Editing a nanobody against gamma-glutamylcyclotransferase

The target was a gamma-glutamylcyclotransferase from Microbacteriaceae: MLDQPGVDDDAARTTHDVFSFGTLRQGSVQQAIYGGPVPTVPDSLVGWRLTTVRITDPAVIAASGSDEHPGIERSGDPADRVDGGVLTLDDGGLAATDRYESVGYERTSVVLASGREAWIYVPRPGVDA

The starting nanobody, numbered sequentially along its chain, was: QVQLVEYGGGSVQAGGYLRLSCVASGSIFSINIMGWYRQAPGKERELVASIFRDGSILYADSVKGRFTISRDNAKNTVYLQMNSLKPEDTAVYYCAAFNLNARGGEYWGQGTQVTVSS

A model of the two together, with the target as the first chain:
């Protein structure tokens, strides 16, 4: 019966939530990416843990200057959690975040401890050409 | 660790121009965005312009049409061409670089003085 397209909540407020445990929460970084601060609130990933990814591909090591990249991975253990913050962004903000993260990370969707669906950035296995 | 070295500051008359450059070195793979900030006496440091690794650009409203930021990825160098300079552009200009990793993501140069006289 009710038609969702054009309802105020969805059509007038196309927004994207991005979870960050890192530098996206910093004011100077938000200035450089978004031109100013964006709404940022605390939240957590449950069933995930922080990692260090060892890179063995010589082409990736040469491009990155490192054989270790920070990362995050699903553990499946509800006792594991990563605390961070959620940025609420418009379409342009999400595109800018993709550009910021694109060198080493790719975007995937998760459900946070709050029940909120959000994007996170996980390490790429190598450097794209 | 990333090191930033700025060049090109100085004094000019209003209506003049300057070109700043900032050379990045060290562990630069994770630098996805570089930019220029400025701080006038008694004011907070503010963004002037930023440029992503892919060449996408953001300018502060106060400098649009007068300043041009560019990046040479092969040299890891960012430039700021400042035209039509005004006395209110007088500030210390800082080069900054931001990376993805959680161990610390902000790198700053020492700053270079730009002075625009009436």
């Amino acid at each position: 019966m009710l038609d969702q397209p054009g309802v105020d909540d969805d059509a007038a407020r196309t927004t994207h939530d991005v979870f960050s445990f890192g530098t996206l929460r910093q004011g100077s970084v938000q200035q450089a990416i978004y031109g100013g601060p964006v709404p940022t609130v605390p939240d957590s990933l449950v069933g995930w843990r922080l990692t260090t990814v060892r890179i063995t591909d010589p082409a990736v090591i040469a491009a990155s200057g490192s054989d270790e990249h920070p990362g995050i991975e699903r553990s499946g253990d509800p006792a594991d959690r990563v605390d961070g913050g959620v940025l609420t962004l418009d379409d342009g903000g999400l595109a800018a975040t993709d550009r910021y993260e694109s060198v080493g990370y790719e975007r995937t969707s998760v459900v946070l401890a709050s029940g909120r669906e959000a994007w996170i950035y996980v390490p790429r296995p190598g450097v794209d050409a | 660790q990333v090191q930033l070295v700025e060049y090109g500051g100085g004094s000019v008359q209003a209506g003049g121009y300057l070109r700043l450059s900032c050379v990045a070195s060290g562990s630069i793979f994770s630098i996805n965005i570089m930019g220029w900030y400025r701080q006038a006496p008694g004011k907070e440091r503010e963004l002037v312009a930023s440029i992503f690794r892919d060449g996408s650009i953001l300018y502060a409203d106060s400098v649009k049409g007068r300043f041009t930021i560019s990046r040479d990825n092969a040299k890891n160098t960012v430039y700021l061409q400042m035209n039509s300079l005004k006395p209110e552009d007088t500030a210390v200009y800082y080069c900054a670089a931001f990376n993805l990793n959680a161990r610390g993501g902000e790198y700053w140069g020492q700053g270079t003085q730009v002075t625009v006289s009436s």

Every structure and outcome here is a computed prediction, not a laboratory measurement.

The first candidate combined I33→A, R53→Y and F98→Y, and its predicted affinity turned out much lower. No reliable pose emerged. The binder's I33 in CDR1 had rested on target A32, I33 and Y100, and its F98 in CDR3 on target S28, V29 and A32, while R53 in CDR2 only grazed target V103. Shrinking one hydrophobic side chain and adding a hydroxyl to another may have spoiled that packing, but no single edit could be blamed. The starting design remained the current lead.

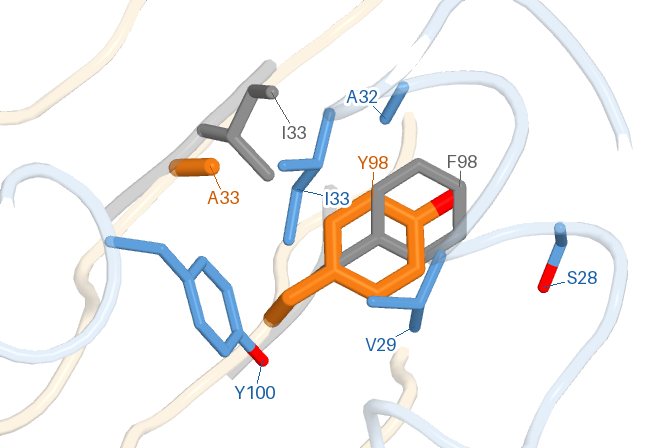
F98→Y and I33→A near target V29, A32, I33 and Y100, with old side chains gray, new ones orange and target residues blue. In every panel, a dashed line is a polar contact in that particular model; the text follows the consensus of the predictions, so the two can differ.

Next came F98→G with N99→D, a variant predicted to bind far more weakly than the current lead. Its placement was also uncertain. Glycine removed the binder's ring from the target helix carrying V29 and A32, while aspartate put a charge on a CDR3 residue whose backbone had hydrogen-bonded to target T23 and Y100. Either could have been costly, and both were dropped.

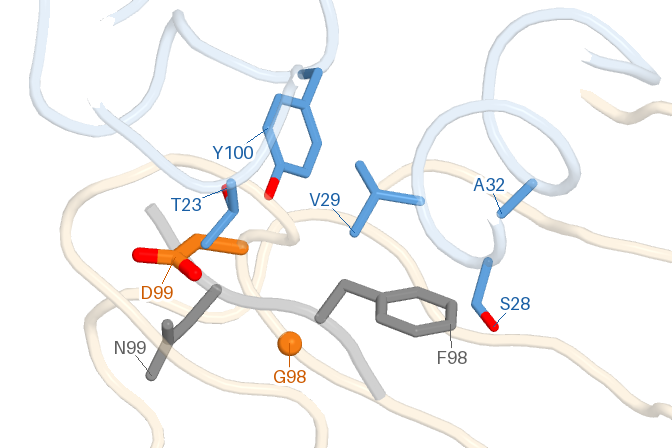
F98→G and N99→D laid onto the earlier pose, near target T23, V29, A32 and Y100.

The predicted consequence of L58→F with A102→W was greatly weakened binding. The binder's L58 in CDR2 had skimmed target Q31 through G35, and its A102 in CDR3 had sat against target F21. Two larger aromatic side chains may not have fitted, although without a trustworthy pose this remained a guess. Neither was kept.

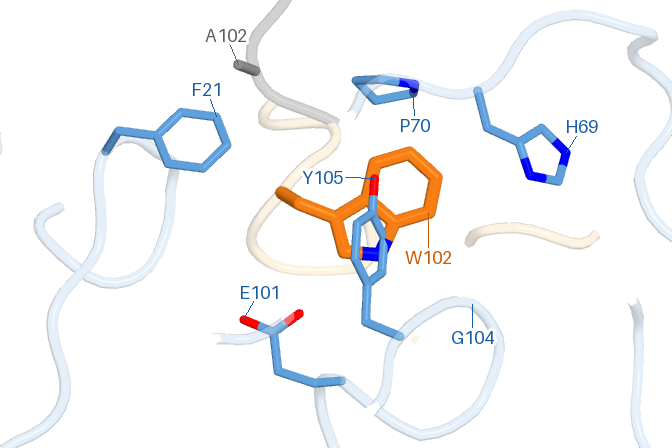
A102→W laid onto the earlier pose, near target F21, H69, P70 and Y105.

With S50→L in CDR2, modelled affinity worsened sharply. The binder's serine had lain against target A32 and hydrogen-bonded to its backbone. Leucine has no hydroxyl and needs more room, which probably explained why the candidate found no dependable pose. Serine stayed.

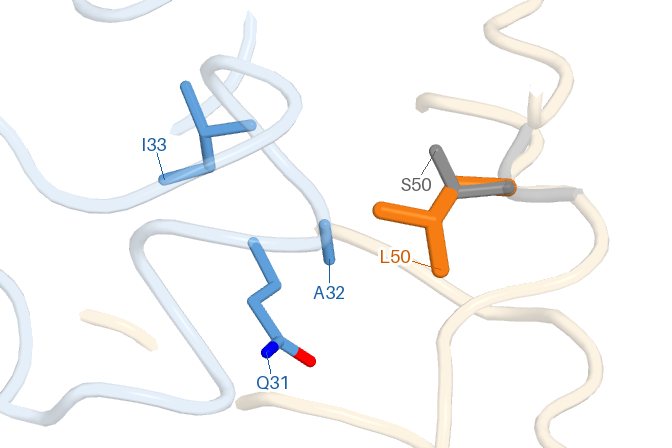
S50→L laid onto the earlier pose, near target Q31, A32 and I33.

The complex with the F29→R variant was predicted to hold together more tightly than the current lead's. The binder's phenylalanine in CDR1 had packed against target A63 and S64, whereas arginine found no steady partner, and binder S56 also lost its hydrogen bond to target R99. These contacts did not explain the gain, but the candidate became the current lead.

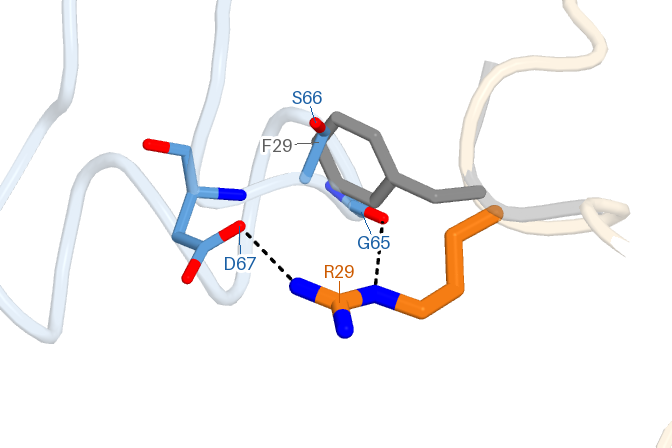
F29→R near target G65, S66 and D67, with the old binder laid onto the new pose.

The L100→S variant was expected to bind much more tightly than the current lead. In that lead, the CDR3 leucine lay against target L24, I33 and Y100. Serine kept the contact with target Y100 and added a hydrogen bond to its backbone, while binder F98 also came to rest on that tyrosine. A small polar residue apparently let the loop settle better than a branched hydrophobic one. The edit was carried forward.

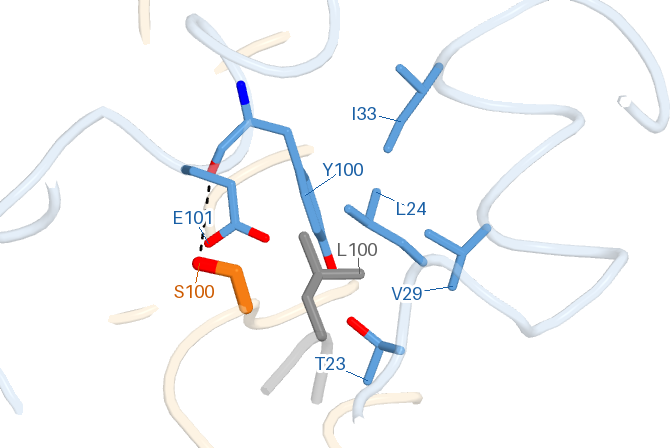
L100→S near target L24, I33, Y100 and E101.

Predicted affinity after L58→S with N101→V came out much lower. At binder position 58, packing on target G35 faded to a light touch. In CDR3, valine met target H69 where asparagine had met Y105, and binder F98 lost its contact with target Y100. A shifted loop may have contributed, though the two edits could not be separated. Both were discarded.

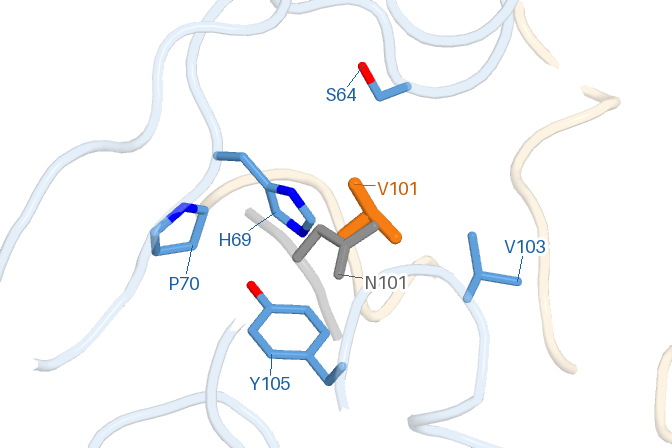
N101→V near target H69, P70 and Y105.

Set against the current lead, the R29→L variant was predicted to bind about the same. The binder's arginine had brushed target A62 and A63, and leucine brushed only A63. Binder F98 slipped off target Y100 without evident cost. Since leucine served as well as arginine, the earlier gain at this position probably owed more to removing phenylalanine than to adding a charge. R29 stayed.

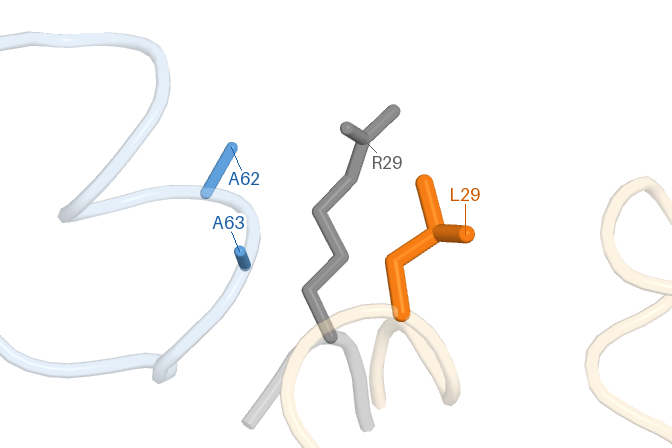
R29→L near target A62 and A63.

The modelled consequence of F98→L was weakened binding. The binder's ring had spanned target S28, V29, A32 and Y100, but leucine reached only V29. New contacts elsewhere, binder N32 against target V103 and a hydrogen bond from binder E106 to target S28, did not make up the difference. A broad, flat side chain seemed better suited to bridging these target helices, and F98 was retained.

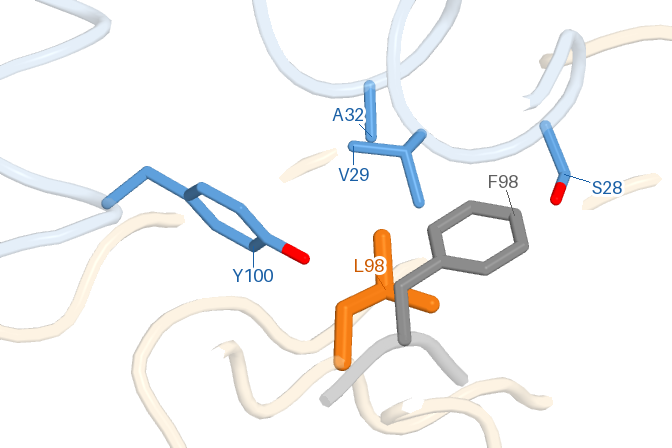
F98→L near target S28, V29, A32 and Y100.

With F98→R and S100→W together, predicted affinity fell steeply. No reliable pose was found. Arginine brought a charge to the largely nonpolar patch that binder F98 had covered, and tryptophan replaced the small serine that had hydrogen-bonded to the backbone of target Y100. Both were plausible causes, and neither edit was kept.

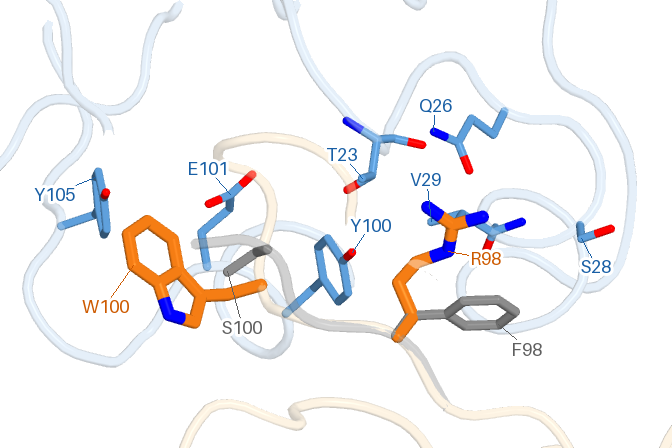
S100→W and F98→R laid onto the earlier pose, near target S28, V29, Y100 and E101.

The A102→S complex was computed to be about as tight as the current lead's. Alanine and serine alike only grazed target T23 and P70, so the added hydroxyl seemed to have little to do. Binder F52 picked up contact with target Y100, and binder S100 with target E101, to no clear benefit. The current lead was unchanged.

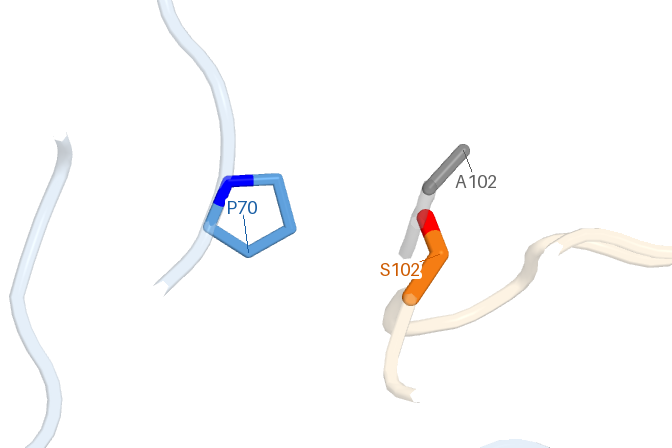
A102→S beside target P70.

The I28→T variant was likewise predicted to bind about as tightly as the current lead. Neither side chain at this CDR1 position touched the target steadily, which probably made the polar swap harmless. Binder S100 again reached target E101, but the edit was not adopted.

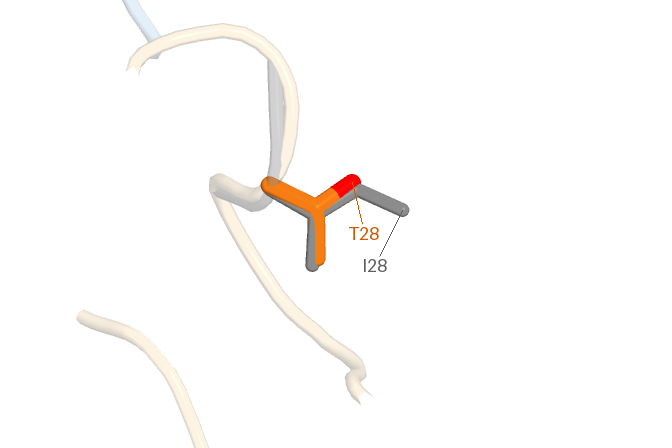
I28→T, with no target residue close enough to be drawn.

Predicted affinity following F52→Y was essentially unchanged. The binder's CDR2 phenylalanine had packed on target I33 and R99, while tyrosine packed on target R99 and Y100 and hydrogen-bonded to the backbone of A96. In CDR3, binder N99 and N101 gained hydrogen bonds to target Y100 and S20, respectively, and S100 met target Y105. However, binder N32 and S100 lost their packing on target Y100, and binder I33 parted from target I33. Gains and losses appeared to cancel, so F52 stayed.

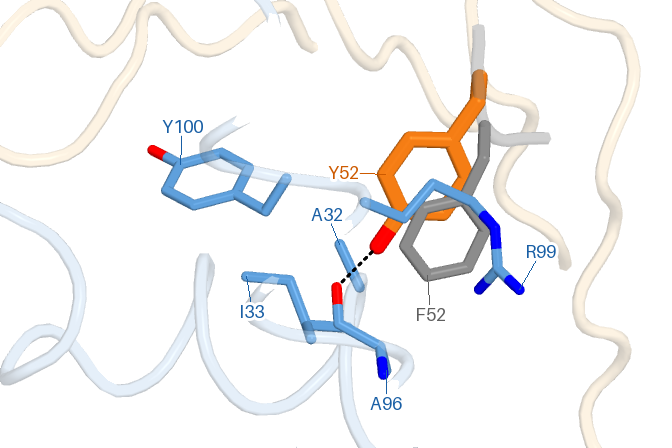
F52→Y near target I33, A96, R99 and Y100.

A candidate combining S56→V, L58→K and N99→R was modelled to bind tighter than the current lead. In CDR2, valine packed on target R99, which serine had only grazed, and lysine extended the contact at target G35 to I33 and Y34. Both may have offered more carbon surface to lie against the target. In CDR3, the new arginine hydrogen-bonded through its backbone to target T23 and Y100, as asparagine had in the starting design.

Around them, binder N32 traded its contacts with target Y100 for hydrogen bonds to target S102 and the backbone of target R99. Binder F52 gained packing on target Y100, while framework Y37 lost its packing on target Q31. No edit could be credited alone, and all three entered the current lead.

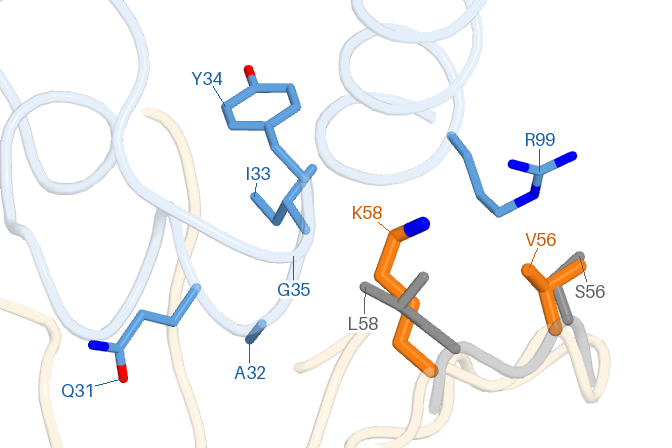
L58→K and S56→V near target I33, Y34, G35 and R99.

The predicted consequence of E106→M in CDR3 was weaker binding. Methionine kept the glutamate's packing on target Q26 and V29 but not its hydrogen bond to S28. Binder N32 swung back to target Y100, giving up its newer hydrogen bonds, and binder N101 lost contact with target F21. Packing alone seemed a poor substitute for the polar contact, and the edit was dropped.

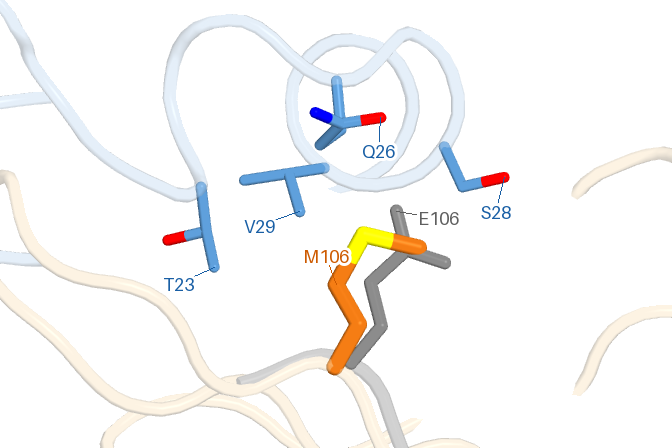
E106→M near target Q26, S28 and V29.

With E106→V, computed affinity also worsened. Valine lay against target T23 and Q26, again without a bond to S28. Binder N32 and S100 gained hydrogen bonds to the backbone of target Y100, but bonds were lost from binder N32 to target S102, binder R99 to target T23, and binder S100 to target E101. Both nonpolar replacements thus suggested that the glutamate helped position CDR3, and it stayed.

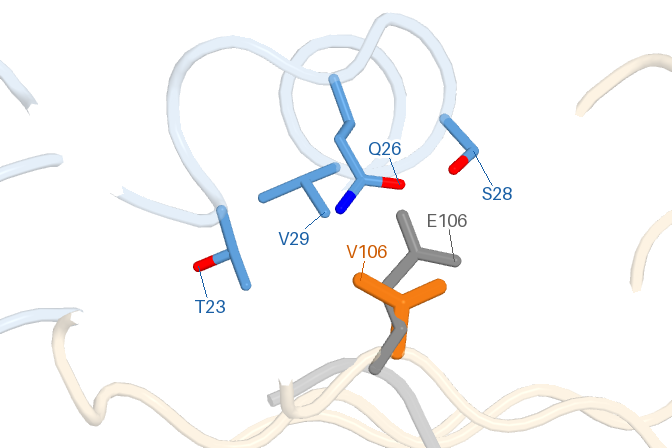
E106→V near target T23, Q26, S28 and V29.

The complex carrying I57→T and A102→S was predicted to be tighter than the current lead's. Binder position 57 in CDR2 had no steady target contact before or after. Serine at 102 kept alanine's packing on target P70 and added a backbone-to-backbone hydrogen bond with target T23. Binder N32 also bonded to the backbone of target Y100, and binder N101 to target E101. Because A102→S alone had made no difference in an earlier lead, the gain might have come from threonine, the pairing or the intervening edits. Both were kept.

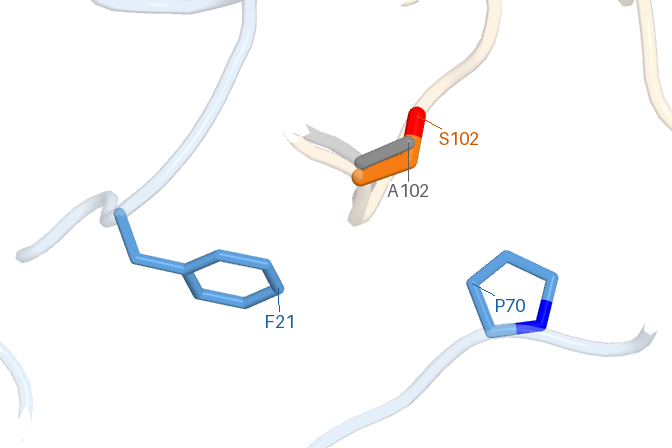
A102→S near target F21 and P70.

That candidate was the best overall, with a confidently modelled interface and much stronger predicted binding than the start. It carried F29→R, S56→V, I57→T, L58→K, N99→R, L100→S and A102→S: QVQLVEYGGGSVQAGGYLRLSCVASGSIRSINIMGWYRQAPGKERELVASIFRDGVTKYADSVKGRFTISRDNAKNTVYLQMNSLKPEDTAVYYCAAFRSNSRGGEYWGQGTQVTVSS

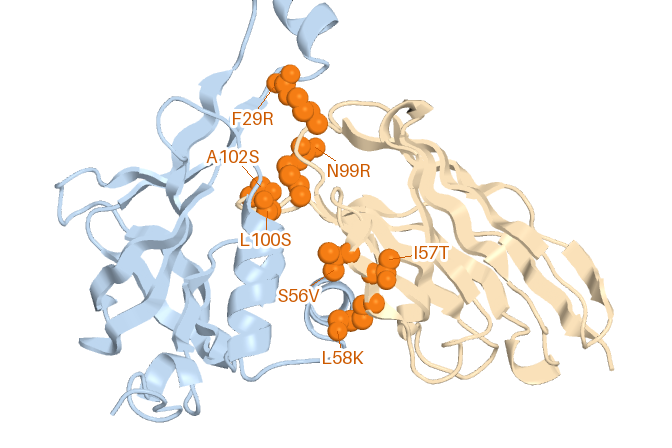
The final complex, with the target pale blue, the binder pale orange and side chains that differ from the start as orange spheres.

The predictions favored a binder that gripped the target's helical stretches at S28 to Y34 and A96 to S102. Hydrophobic packing came from binder I33, F52 and F98, with phenylalanine preferred to leucine at 98 and tyrosine tolerated at 52. Framework Y37, L47 and W108 lined the first stretch. Binder D54 formed a salt bridge with target R99, with V56 packed alongside and K58 against target I33 and Y34.

Around that core, the models favored polar residues: a small serine at binder position 50 for the backbone of target A32, another at 100 for target Y100 and E101, and glutamate at 106 for target S28. Binder N32, N101 and the backbone of R99 and S102 completed the hydrogen-bond network. Binder position 28 accepted threonine, and 29 did better with arginine or leucine than with phenylalanine. The changes to avoid were leucine at 50, 98 or 100 and nonpolar replacements at 106. Tryptophan at 100 or 102 also looked risky, though it was only tried alongside other edits.